How does a binder grip a surface where aromatic rings sit among charged side chains and polar backbone groups? It must cover the rings while compensating any polar group that it cuts off from water. That is the problem posed by a patch of helix, strand and loop on an HTH LytTR-type domain-containing protein from Intestinibaculum porci.

The target sequence: MMKIIDMNQMKEIKLEKHEIIYTESYLNTLHIYTAKAHYTIKGHLPAFCEQASLVRVHESYAINLRYLYDFDNHDVFLLNYDVRLPIGITYRTTFQDAYKHYFEE

The starting binder, a nanobody: QVQLVESGGGLVQAGGSLRLSCAASGRSISTYTMAWFRQAPGKEREFVAAVRKDDITLYADSVKGRFTISRDNAKNTVFLQMNSLKPEDTAVYYCAALRGVRGARSPSGYQYWGQGTQVTVSS

Numbering runs sequentially along each chain, without an antibody scheme. Every structure here, and every verdict on whether a change helps, harms or preserves binding, is computed rather than measured. Each trial modifies the best design so far, the incumbent.

Problem: The binder's Leu58, in CDR2, rests against target Tyr69. Its Arg102, in CDR3, lies against target Phe71 and hydrogen-bonds to that residue's backbone, while its own backbone bonds to target Tyr99. What happens with glutamate in place of Leu58 and phenylalanine in place of Arg102?

Solution: Computed binding goes down sharply, and no reliable pose emerges. A charge beside an aromatic ring could be responsible, as could the loss of arginine's hydrogen bond; this trial cannot separate them.

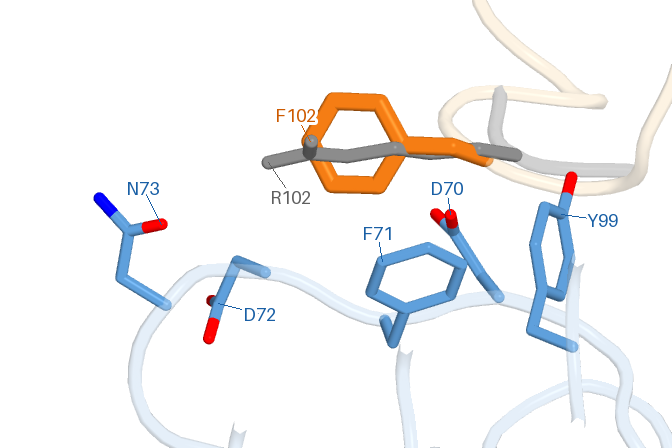
Phenylalanine in place of Arg102 near target Phe71 and Tyr99, with the old side chain gray, the new one orange and target residues blue. Only one of the repeated predictions is pictured each time, with dashes for its possible hydrogen bonds; the description keeps to bonds found in a majority of the models.

Problem: Lys53 in CDR2 touches target Phe103 and bonds to the backbone of target Tyr102 and Glu105. How does leucine in place of Lys53 fare?

Solution: It is predicted to bind far worse, and its placement is uncertain. Lysine's positive tip probably suits the exposed carbonyls where this target helix ends, and leucine's side chain cannot bond to them.

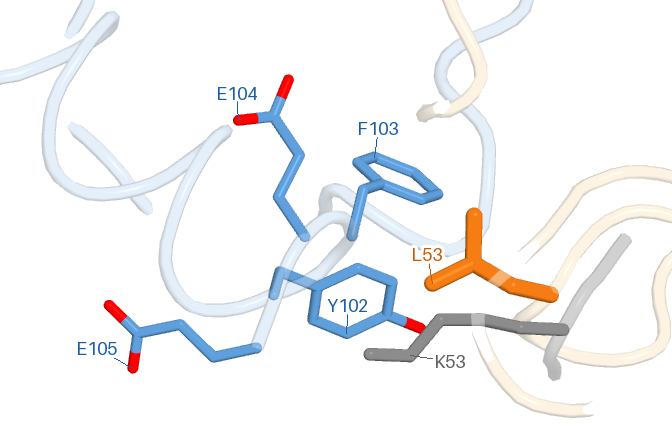
Leucine in place of Lys53, laid onto the earlier design's pose, near target Tyr102, Phe103 and Glu105.

Problem: Val101 in CDR3 nestles against target Leu68 and Phe103, its backbone bonded to target Tyr99. What about serine in place of Val101?

Solution: The modelled interface deteriorates badly, leaving no dependable geometry. In this incumbent, serine apparently gains nothing to offset valine's lost nonpolar contact. The starting design stays.

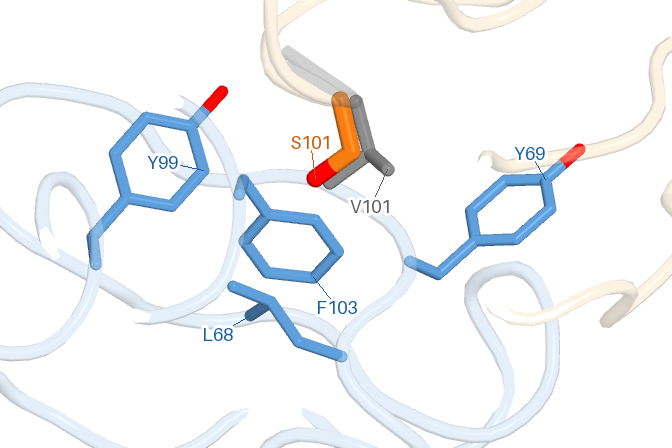
Serine in place of Val101, near target Leu68, Tyr99 and Phe103.

Problem: Arg52 in CDR2 bonds to the target backbone at Leu65, Arg66 and Leu68 and leans on target Phe103. What follows from asparagine in place of Arg52?

Solution: The modelled interaction gets stronger, and this becomes the incumbent. Asn52 bonds to the backbone of target Arg66 and meets target Tyr69 through both packing and a backbone hydrogen bond. Nearby, binder Lys53 gains contact with target Tyr102, binder Asp54 with target Arg66, and binder Ile56 shifts from target Arg66 to Tyr67. The shorter side chain seems to let CDR2 settle differently.

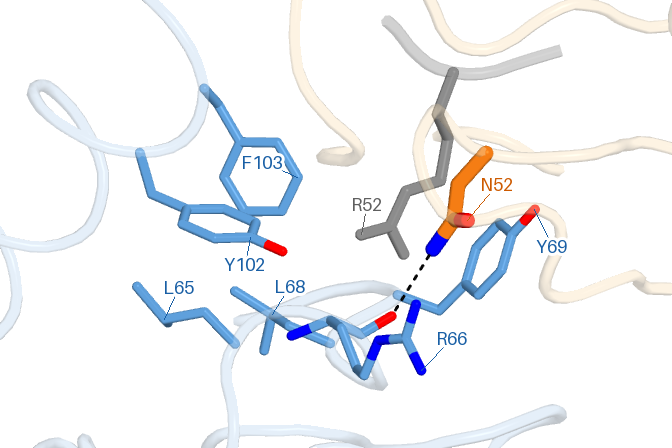
Asparagine in place of Arg52, near target Arg66, Tyr69 and Phe103.

Problem: With Asn52 now engaging target Arg66 and Tyr69, what does lysine in place of Asn52 do?

Solution: The change is computed to be strongly unfavorable, with no trustworthy pose. Lysine may offer neither asparagine's compact fit nor arginine's broad fan of hydrogen-bond donors.

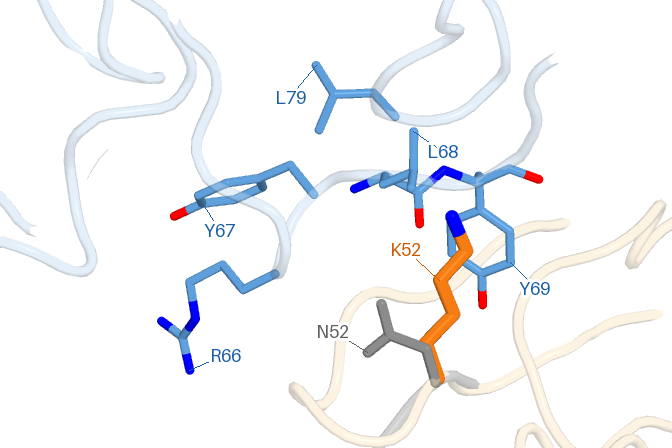
Lysine in place of Asn52, laid onto the earlier design's pose, near target Arg66, Leu68 and Tyr69.

Problem: The incumbent's Leu58 touches target Tyr69 and Asn80. How does aspartate in place of Leu58 compare?

Solution: Computed binding goes far down, and the binder cannot be placed reliably. Partly burying a carboxylate against the ring is probably costly, which would also fit the earlier glutamate trial.

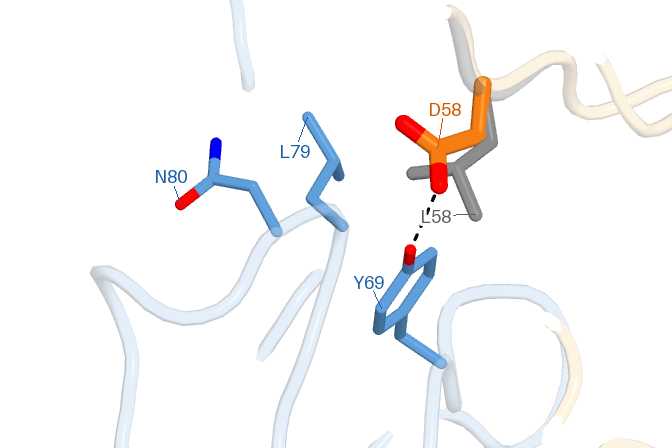
Aspartate in place of Leu58, near target Tyr69, Leu79 and Asn80.

Problem: Gly100 in CDR3 only grazes target Tyr99 and Phe103. What comes of leucine in place of Gly100?

Solution: The modelled interaction gets much weaker. Without a credible pose the cause is unclear, but the loop may need glycine's backbone freedom or lack room for leucine.

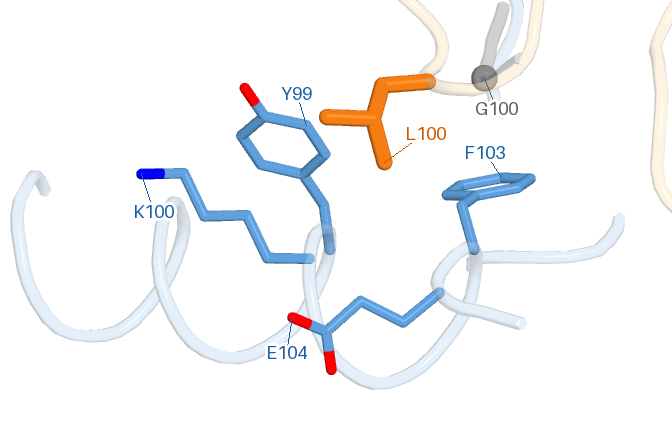
Leucine in place of Gly100, near target Tyr99 and Phe103.

Problem: Tyr59 in CDR2 makes glancing contact with target Asn80. What is the effect of phenylalanine in place of Tyr59?

Solution: Computed binding holds about level, so the incumbent stays. Phenylalanine brushes the same residue, suggesting that the tyrosine hydroxyl contributes little.

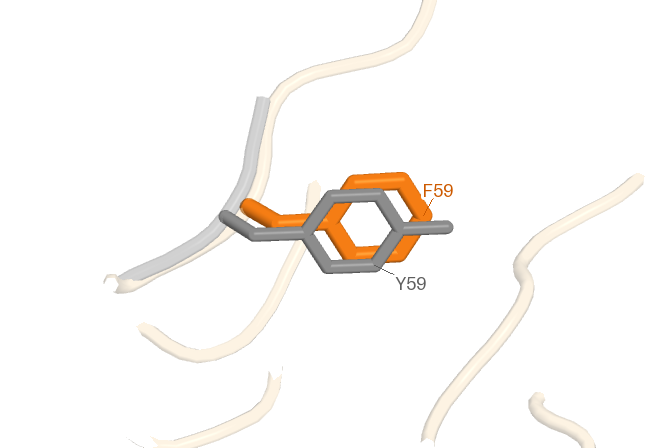
Phenylalanine in place of Tyr59, with no target residue near enough to draw.

Problem: Thr31 in CDR1 skims target Phe103, while Asp54 in CDR2 lies against target Arg66 and bonds to target Tyr102. What about tyrosine in place of Thr31 together with asparagine in place of Asp54?

Solution: This variant is predicted to bind much worse, and its position is unresolved. Removing a negative charge beside target Arg66 might hurt, or the new ring might crowd the interface. Neither change can be singled out.

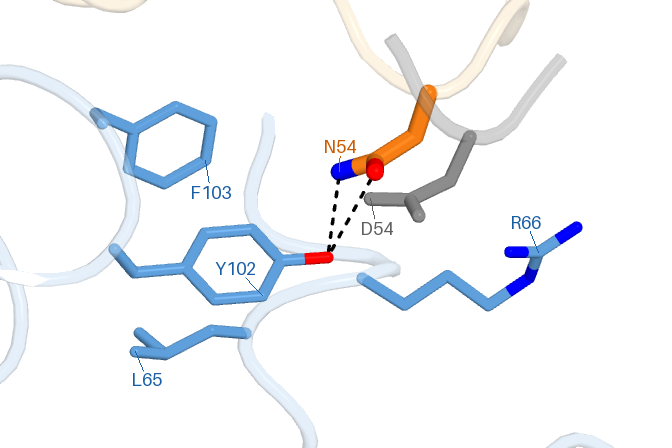
Asparagine in place of Asp54, near target Arg66 and Tyr102.

Problem: In the incumbent, Val101 touches target Leu68, Tyr69 and Phe103, with its backbone bonded to target Tyr99. What does serine in place of Val101 do here?

Solution: The modelled interface improves, and the change is kept. Ser101 bonds to the backbone of target Leu68 while retaining the Tyr99 and Phe103 contacts, and binder Gly103 gains a backbone-to-backbone bond with target Tyr69. The only difference from the earlier serine trial is Asn52, which plausibly reseats the binder so that the hydroxyl finds a partner. A change's predicted value can reverse with its surroundings.

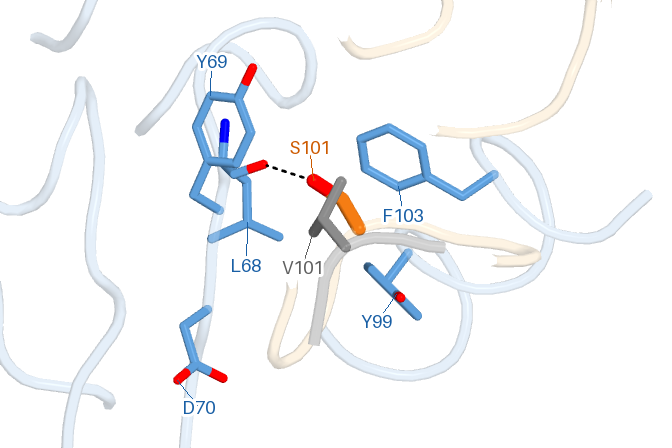
Serine in place of Val101, near target Leu68, Tyr69, Asp70 and Phe103.

Problem: Ser101 now links to target Leu68 and Tyr99 and touches the ring of target Phe103. How does phenylalanine in place of Ser101 fare?

Solution: Computed binding drops steeply, and no convincing complex forms. A space that accommodates valine or serine is probably too tight for a ring, and the hydroxyl is lost too.

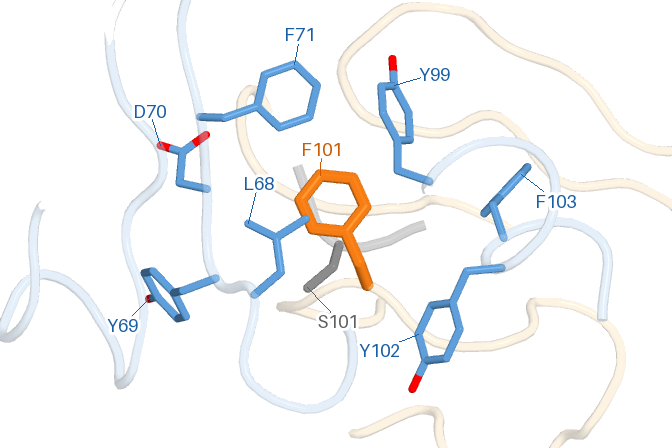
Phenylalanine in place of Ser101, near target Leu68, Tyr99 and Phe103.

Problem: Binder Leu58 still sits against target Tyr69 and Asn80. What happens with isoleucine in place of Leu58?

Solution: It is predicted to bind better and becomes the incumbent. Ile58 keeps those contacts and reaches target Leu79, while binder Ala104 gains a backbone-to-backbone bond with target Tyr69. Since these side chains are nonpolar isomers, shape is the likely explanation.

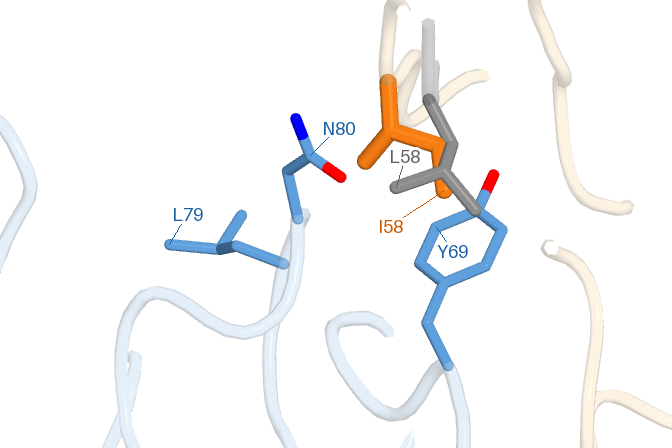
Isoleucine in place of Leu58, near target Tyr69, Leu79 and Asn80.

Problem: Binder Ile58 covers target Tyr69, Leu79 and Asn80, and binder Arg102 still bonds to target Phe71 and Tyr99. What follows from leucine in place of Ile58 and leucine in place of Arg102?

Solution: The modelled interface deteriorates greatly. Leu58 gives up target Leu79. Leu102 touches target Asp70 and Phe71 and keeps the Tyr99 bond, but loses the bond to Phe71's backbone. Backbone bonds from binder Gly103 to target Asp70 and binder Ala104 to target Tyr69 also vanish. Undoing the previous gain probably explains part of the decline, and losing arginine's anchor may add to it.

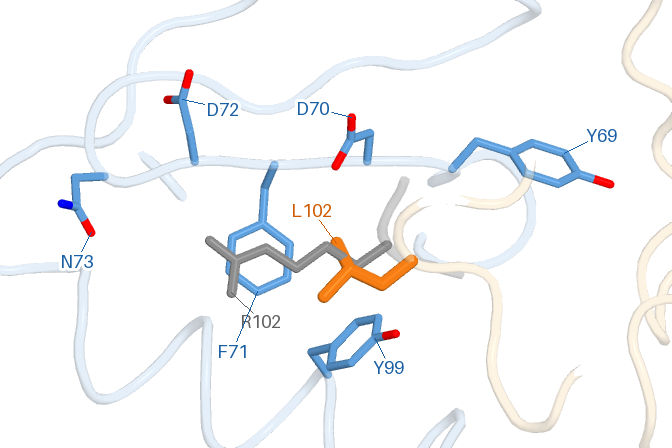
Leucine in place of Arg102, near target Asp70, Phe71 and Tyr99.

Problem: Arg99 in CDR3 lies along target Glu104 and bonds to its backbone. What does threonine in place of Arg99 do?

Solution: Predicted binding is about the same, and the incumbent stands. Thr99 merely brushes target Tyr99, Phe103 and Glu104, while binder Ser101 gains packing against target Leu68. The arginine's bond may be worth little more than one to water.

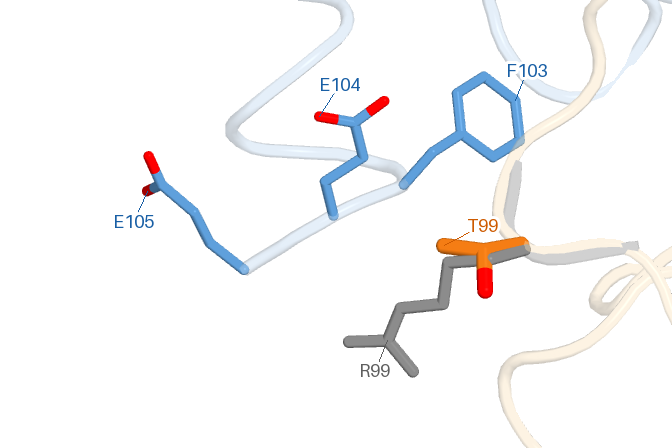
Threonine in place of Arg99, near target Phe103, Glu104 and Glu105.

Problem: Starting from that same contact with target Glu104, what about asparagine in place of Arg99?

Solution: The change is computed to be roughly neutral and is not kept. Asn99 scarcely reaches target Phe103, reinforcing the inference that this side chain carries little of the interface.

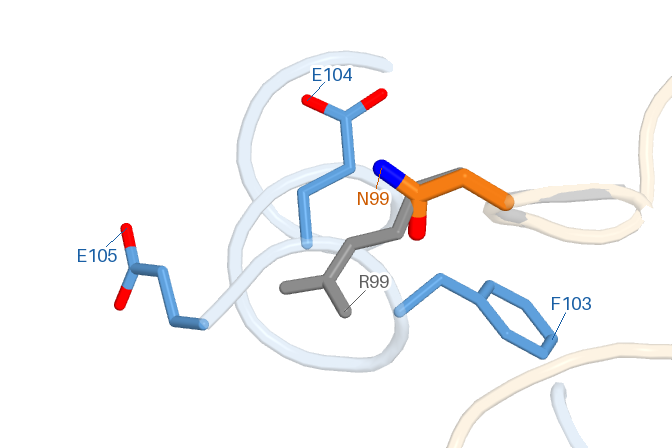
Asparagine in place of Arg99, near target Phe103, Glu104 and Glu105.

Problem: Binder Thr31 still skims target Phe103, while Arg105 in CDR3 bonds to target Asn80 and rests on target Tyr81. What comes of arginine in place of Thr31 and lysine in place of Arg105?

Solution: Computed binding goes up, and both changes are kept. Arg31 bonds to the backbone of target Tyr102 and Glu105, and Lys105 preserves its predecessor's contacts. Binder Ser101 gains packing against target Leu68, though binder Arg102 loses its bond to target Tyr99. A new positive group at the helix end is a plausible cause, but neither change is tested alone.

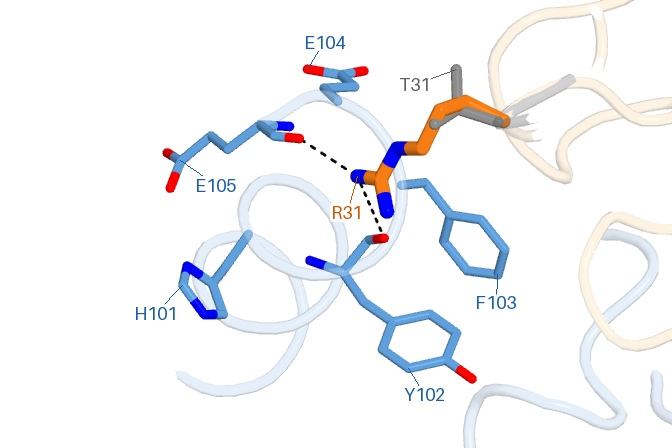
Arginine in place of Thr31, near target Tyr102, Phe103 and Glu105.

This last incumbent is the best design overall. It carries the changes to Arg31, Asn52, Ile58, Ser101 and Lys105, has a confidently modelled interface, and is predicted to bind far better than the start.

Its sequence: QVQLVESGGGLVQAGGSLRLSCAASGRSISRYTMAWFRQAPGKEREFVAAVNKDDITIYADSVKGRFTISRDNAKNTVFLQMNSLKPEDTAVYYCAALRGSRGAKSPSGYQYWGQGTQVTVSS

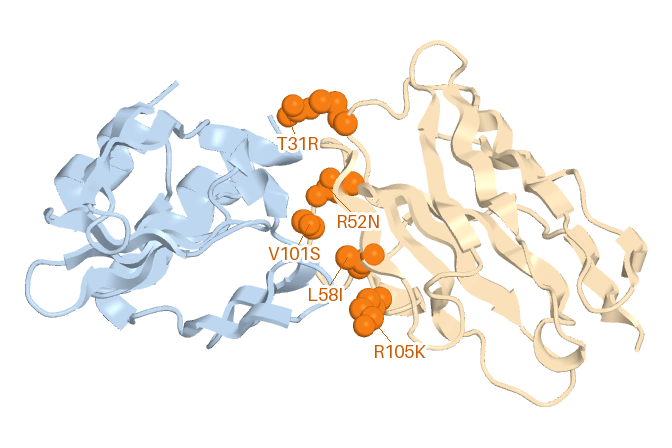
The whole final complex, with the target pale blue, the binder pale orange and side chains that differ from the start as orange spheres.

What, then, does this target want? The predictions favor hydrogen bonds to its backbone, from Arg66 to Phe71 and at the helix end near Tyr102, combined with close packing around its Tyr69 and Phe103.

On the binder, they favor a compact amide at 52, nonpolar isoleucine at 58 and, once Asn52 is present, a small hydroxyl at 101. They support keeping Lys53 and Gly100. Evidence for Arg31, Asp54, Arg102 and Lys105 is less direct, since it comes from paired changes. Positions 59 and 99 tolerate the replacements tried. The changes to avoid, by these predictions, are an acid at 58, lysine at 52, leucine at 53, and bulk at 100 or 101.